Designing a nanobody against a bacterial endonuclease

The target is an endonuclease, or possibly one domain of it, from the candidate phyla of Bacteria. Its site is mostly helical, with adjoining strand and loop residues.

Target sequence: MYYVYVIKSVGEDWYYVGLTNNVNKRLHQHNLAQSTSTKAHSPFKLIYSKSFTDRMSARDYEKFLKIHSNKEKLIKSLQIAEVAKW

Starting nanobody: QVQLVESGGGLVQAGGSLRLSCAASGSTFRAYTMGWYRQAPGKQRELVATILLLGSAYYADSVKGRFTISRDNAKNTVYLQMNSLKPEDTAVYYCRHEYLRGNILGDYWGQGTQVTVSS

Structure prediction before any mutation:
């Protein structure tokens, strides 16, 4: 199982898109500042994940979400869905 | 509980078109994503297309230019317009809605609808 995930910095409006086979382990690594691409923005919370049975499909979706406009639309979609519950 | 009902599957000749629909009932929340997956005999279920609440759409390479995903948020419904159908599009198509409920990510799946494309 492969996962495309999005994490948000707790302390700032900063987001990271990644690909992993283990979301919990990868989030822990980010929060231990063990990732050079994200360590300046730790700590993080997980805000999104999507599972794939095939790594190539996960990679293609990761590329889609790394496009700024798509990432922003996902983030806003999650914010709208969360507010509608309260 | 959310229930998803697919419709619009069937038998069609190669080059033809079908429109799939999937309506959700029982939900008081908007799905932040909706999508379509398919599973052919002997293969793993694969993502075909997904659409965000705000309209950004992703397509698998195998269907780009031929399939169009859309959603009607007022009806909690997702559609898949399938044009220029090929025999390799033959599969059971599954609808998926993704929800955020109490900060927990969750999903619901339809029972599937058969699409058969004859050559």
């Amino acid at each position: 199982m492969y996962y495309v995930y999005v994490i948000k910095s707790v302390g700032e409006d900063w987001y990271y898109v990644g690909l992993t086979n283990n979301v919990n382990k990868r989030l822990h690594q980010h929060n231990l500042a063990q990732s050079t691409s994200t360590k300046a923005h730790s700590p993080f919370k997980l805000i999104y994940s999507k599972s794939f049975t095939d790594r190539m499909s996960a990679r293609d979706y990761e590329k889609f979400l790394k496009i700024h406009s798509n990432k922003e639309k996902l983030i806003k979609s999650l914010q709208i869905a969360e507010v509608a519950k309260w | 509980q959310v229930q998803l009902v697919e419709s619009g599957g069937g038998l069609v000749q190669a080059g033809g078109s079908l429109r799939l629909s999937c309506a959700a009932s029982g939900s008081t929340f908007r799905a932040y994503t909706m999508g379509w997956y398919r599973q052919a005999p002997g293969k793993q279920r694969e993502l075909v297309a997904t659409i965000l609440l705000l309209g950004s759409a992703y397509y698998a390479d195998s269907v780009k230019g031929r399939f169009t995903i859309s959603r009607d948020n007022a009806k909690n419904t997702v559609y898949l317009q399938m044009n220029s159908l090929k025999p390799e599009d033959t599969a059971v198509y599954y609808c998926r809605h993704e929800y955020l409920r109490g900060n927990i990510l969750g999903d619901y799946w339809g029972q599937g609808t058969q699409v058969t494309v004859s050559s």

Residues are numbered sequentially along each chain, without an antibody numbering scheme. All structures and effects on binding come from computation, and none has been checked by experiment. Each variant is compared with the baseline, the best design up to that point, and every swap is in the binder.

1. What comes of S to G at position 56, Y to V at 58 and E to Q at 98? The result is a large predicted loss, and the variant cannot be placed reliably. In the baseline's CDR2, S56 hydrogen-bonds to target N70, and Y58 lies against target D60, Y61 and F64. In CDR3, E98 forms a salt bridge with target K50. The swaps remove a hydroxyl, a ring and a charge together, so their effects cannot be separated.

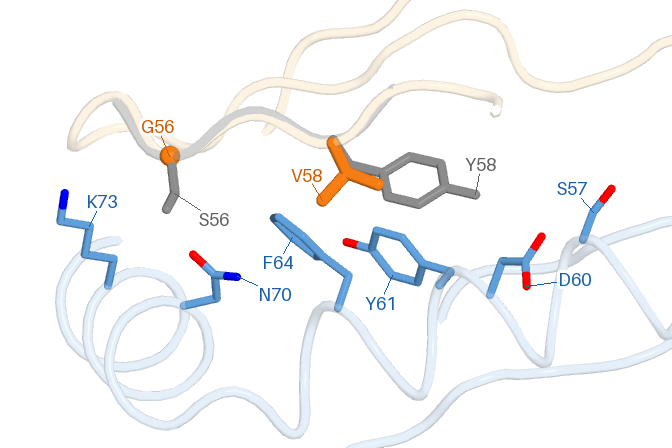
Y to V at 58 and S to G at 56 near target D60, Y61, F64 and N70, with old side chains gray, new ones orange and target residues blue. Each close-up shows one of several predicted models, with close polar atoms joined by dashes; a bond that most other predictions lack is treated as absent in the text.

2. How does L to F at position 52 fare? It brings a large predicted gain and becomes the baseline. This CDR2 leucine meets target K73 and L74, while phenylalanine also reaches F64 and L65. The larger ring probably fills this hydrophobic patch between helices more completely.

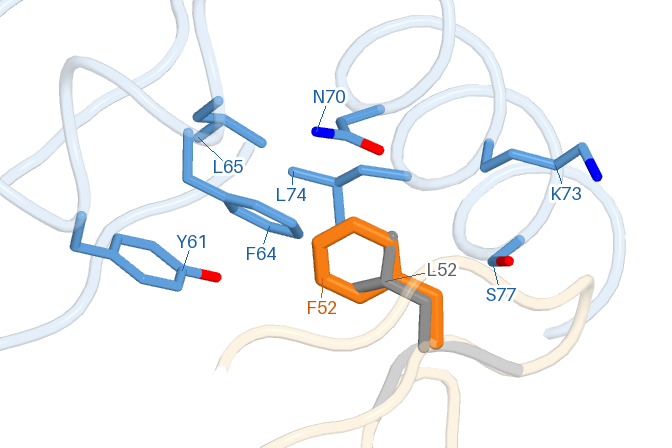
L to F at 52, with target F64, L65, K73 and L74.

3. What follows from Y to L at position 32, F to L at 52 and L to Q at 100? A large predicted loss follows, with no dependable pose. In the baseline, Y32 of CDR1 rests on target Y48, S77 and L78, and L100 of CDR3 on target L78 and E82. Undoing the phenylalanine at 52 probably contributes, though the other swaps may too.

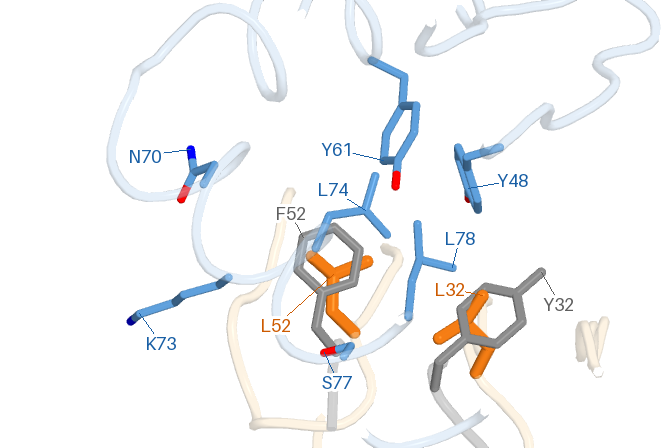
F to L at 52 and Y to L at 32, with target Y48, K73, L74 and L78.

4. What about Y to N at position 32, L to V at 54 and L to Q at 100? Together they give a predicted gain, and all enter the baseline. Binder N32 keeps target S77 and L78 but leaves Y48. In CDR2, V54 stays against target K76 and keeps the backbone hydrogen bond to S77, but loses the one to K73 and the contact with I80. Binder Q100 only grazes target I47 and L78. These thinner contacts do not explain the gain, and no single swap can be credited.

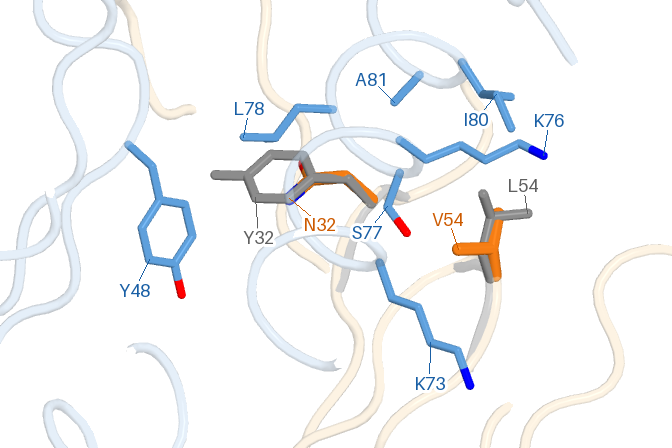
L to V at 54 and Y to N at 32, with target Y48, K73, K76, S77 and L78.

5. What does A to F at position 57 do? It causes a large predicted loss. This CDR2 alanine only brushes target F64, and with phenylalanine the model finds no convincing arrangement. A bulky ring may be hard to accommodate here, though the contacts do not show why.

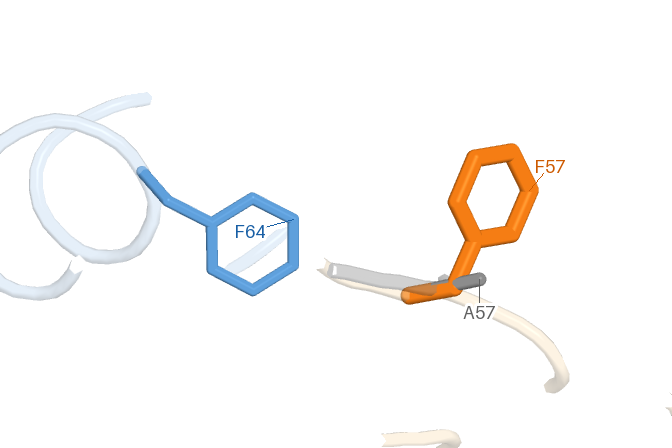
A to F at 57, with target F64.

6. How does Y to V at position 58 fare alone? The predicted loss is large, and the pose becomes uncertain. Baseline Y58 hydrogen-bonds to target D60 and lies against Y61 and F64. A short, branched valine probably cannot cover that aromatic surface.

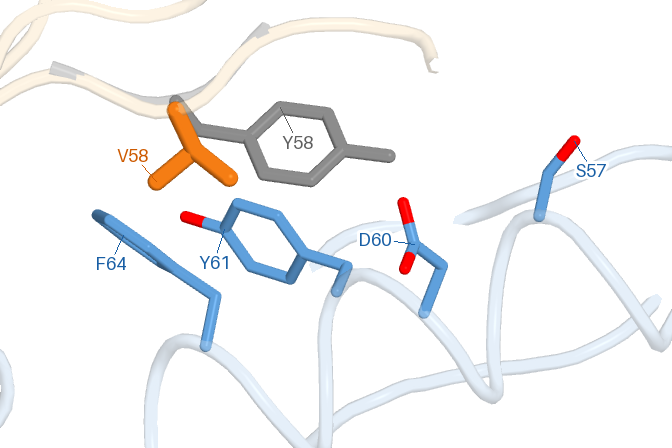
Y to V at 58, with target D60, Y61 and F64.

7. What is the effect of L to Q at position 53? This variant shows a large predicted loss. Both CDR2 residues touch target S77 and I80 and make a backbone hydrogen bond to S77, so the contacts alone give no explanation. A polar amide may simply be a poorer neighbor for the nonpolar I80.

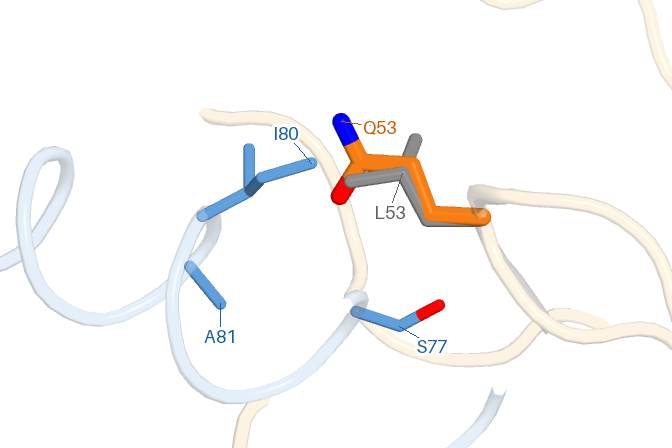
L to Q at 53, with target S77, I80 and A81.

8. What happens with T to E at position 33? A predicted gain makes this the new baseline. The CDR1 threonine sits at the fringe of target Y48, K50 and L74. Glutamate settles against Y48, hydrogen-bonds to it and forms a salt bridge with K50. Its reach and negative charge likely account for the gain, which comes even though binder Y58 loses its hydrogen bond to target D60.

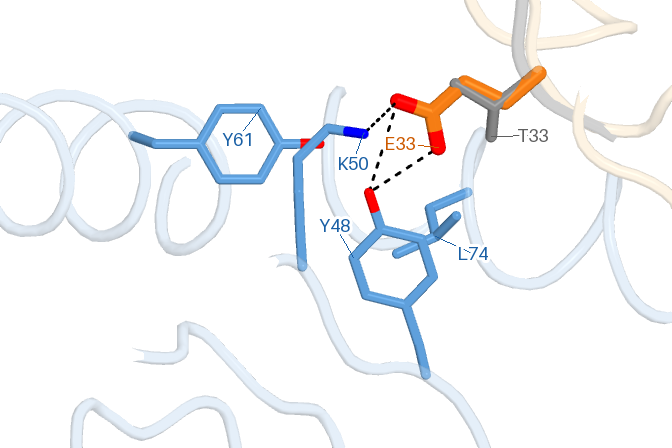
T to E at 33, with target Y48, K50, Y61 and L74.

9. Where do T to I at position 50, A to F at 57 and Y to R at 58 lead? They lead to a large predicted loss and no trustworthy pose. In the baseline's CDR2, T50 lightly contacts target K50 and Y61, while Y58 covers target Y61 and F64. Phenylalanine at 57 is already costly alone, so this says little about the other swaps.

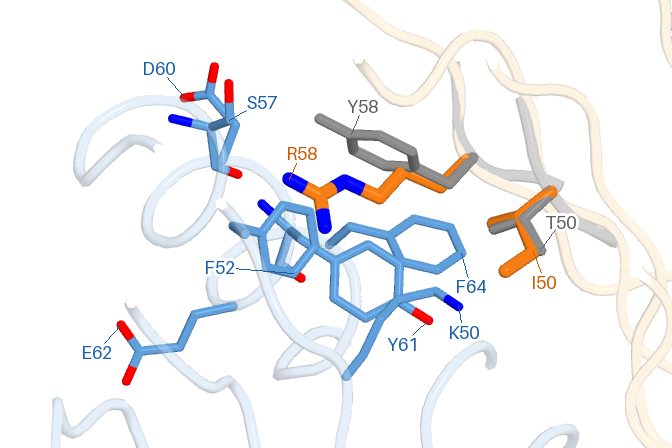
Y to R at 58 and T to I at 50, with target K50, D60, Y61 and F64.

10. What does N to V at position 32 bring? Predicted binding is essentially unchanged, and N32 stays. Valine keeps the contacts with target S77 and L78 and adds A81. This spot seems to accept a compact side chain whether polar or nonpolar.

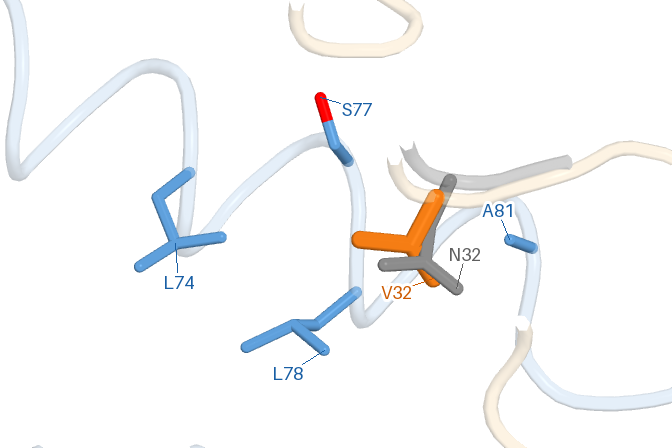
N to V at 32, with target S77, L78 and A81.

11. How do A to W at position 57, E to Y at 98 and Q to N at 100 fare? The combination gives a large predicted loss. Binder W57, like alanine, only skims target F64, and binder N100 moves onto target Y48. Binder Y98 lies along target Y48, S49 and K50 and hydrogen-bonds to the S49 backbone, but the salt bridge from this position to K50 is gone. The missing charge or the bulk at 57 could be responsible.

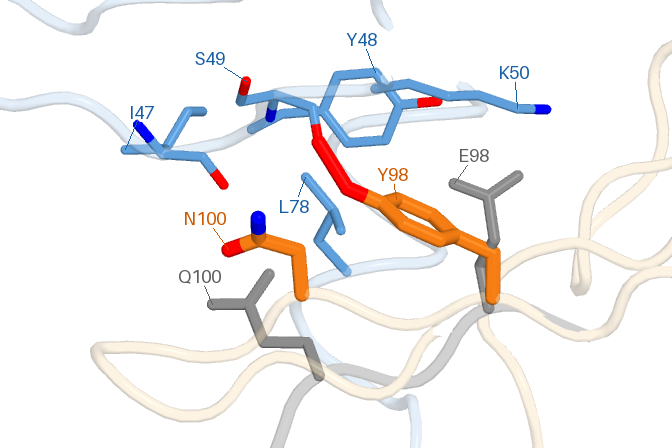
Q to N at 100 and E to Y at 98, with target Y48, S49 and K50.

12. What results from T to S at position 50, Y to S at 58 and Q to R at 100? The model returns a large predicted loss and cannot settle on a pose. Baseline T50 and Q100 make only marginal contacts. Removing the ring that covers target Y61 and F64 is therefore the likeliest cause, in line with valine at 58, though it is not isolated here.

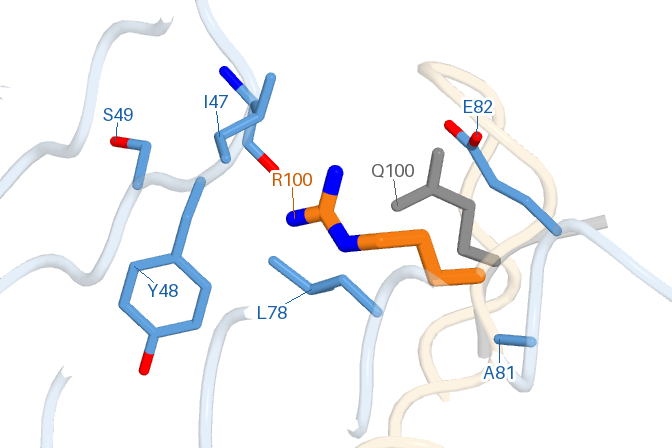
Q to R at 100, with target I47, Y48, L78 and E82.

13. What comes of F to M at position 52? It is a predicted loss. Methionine still reaches target F64, K73 and L74 but misses L65, and binder S56 no longer nestles against target N70. A flexible chain probably fills the patch less well than a flat ring.

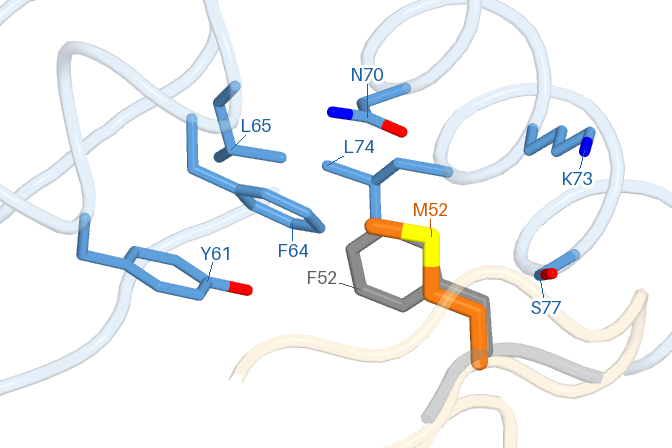
F to M at 52, with target F64, L65, K73 and L74.

14. How does F to L at position 52 fare alone? Here too there is a predicted loss. Leucine retains target K73 and L74 but gives up F64 and L65. This mirrors variant 2 and suggests that hydrophobicity needs enough reach to span the patch.

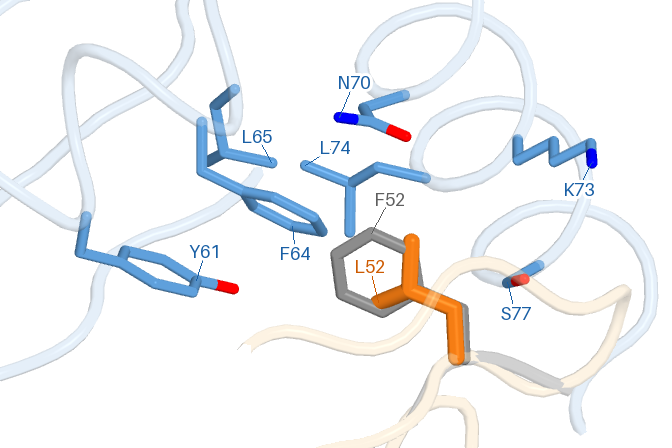
F to L at 52, with target F64, L65, K73 and L74.

15. What does Y to W at position 58 do? The prediction holds about level, so Y58 stays. Tryptophan keeps target Y61 and F64, reaches target F52 and hydrogen-bonds to target D60. Either aromatic ring appears sufficient, and the added contacts bring no clear benefit.

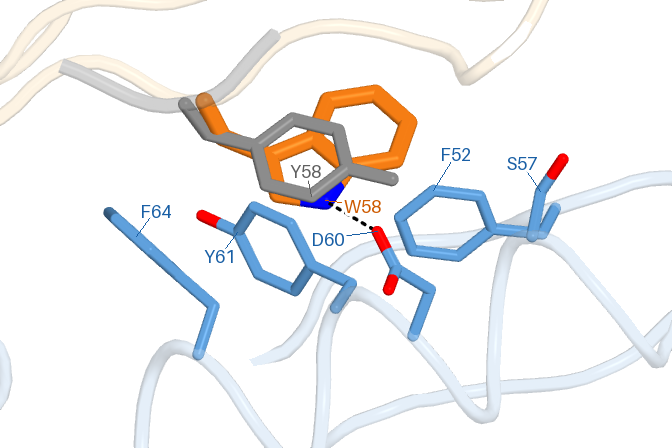
Y to W at 58, with target F52, D60, Y61 and F64.

16. What about R to K at position 96? Neither a predicted gain nor a loss emerges, and R96 remains. Both CDR3 residues put a positive charge near target K50, so any repulsion presumably persists.

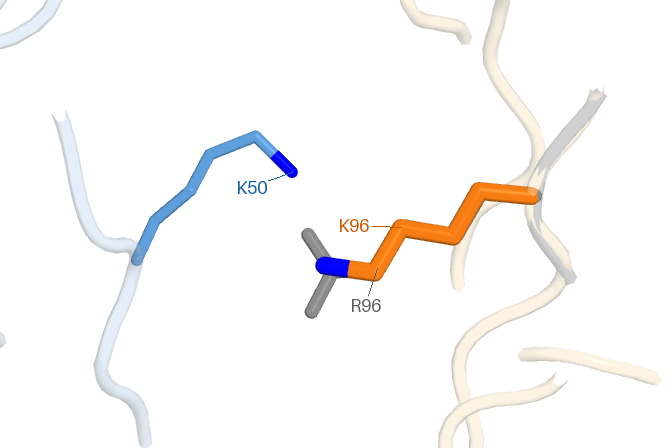
R to K at 96, with target K50.

17. What is the effect of A to G at position 57? It makes little predicted difference, and A57 is kept. Glycine, like alanine, has only a glancing contact with target F64, which suggests that the methyl group contributes little.

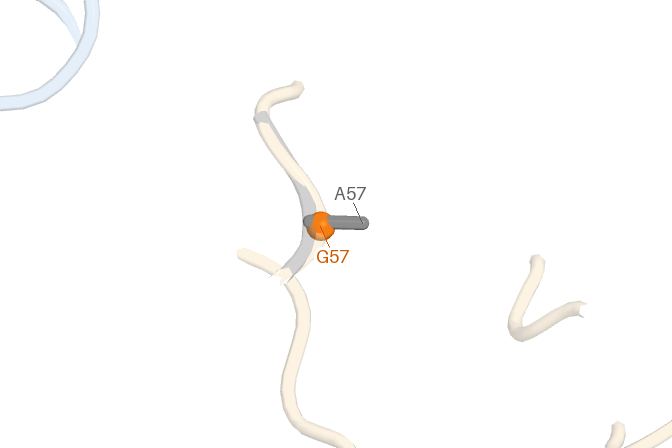
A to G at 57, with no target residue close enough to be drawn.

The best design overall is variant 8, a large predicted gain over the start, with a confidently modeled interface. It carries Y to N at 32, T to E at 33, L to F at 52, L to V at 54 and L to Q at 100.

Final nanobody: QVQLVESGGGLVQAGGSLRLSCAASGSTFRANEMGWYRQAPGKQRELVATIFLVGSAYYADSVKGRFTISRDNAKNTVYLQMNSLKPEDTAVYYCRHEYQRGNILGDYWGQGTQVTVSS

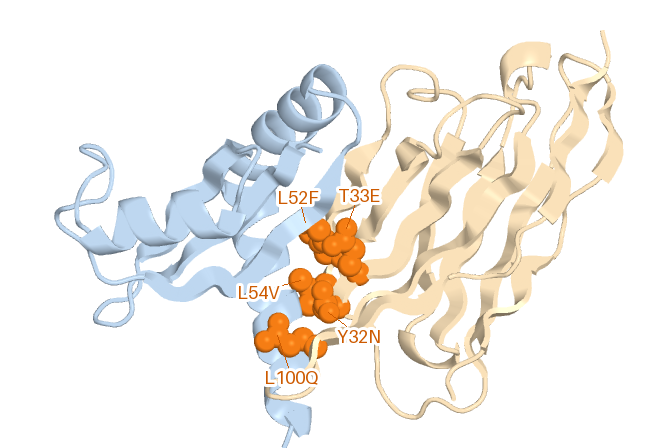
The final complex, with the target pale blue, the binder pale orange and side chains that differ from the start as orange spheres.

On the target's helices, the predictions favor a binder with phenylalanine at 52 spanning target F64, L65, K73 and L74. They also favor tyrosine or tryptophan at 58 over target Y61 and F64, and leucine at 53 beside target I80. Backbone hydrogen bonds from binder 53 and 54 to target S77 accompany this packing.

On the strand, they favor glutamate at binder 33, facing target Y48 and K50. Binder E98 also pairs with K50 and seems worth keeping, although it is never changed alone. Asparagine or valine serves at binder 32, and alanine or glycine at 57. The predictions argue against leucine or methionine at 52, glutamine at 53, a bulky ring at 57 and a small side chain at 58.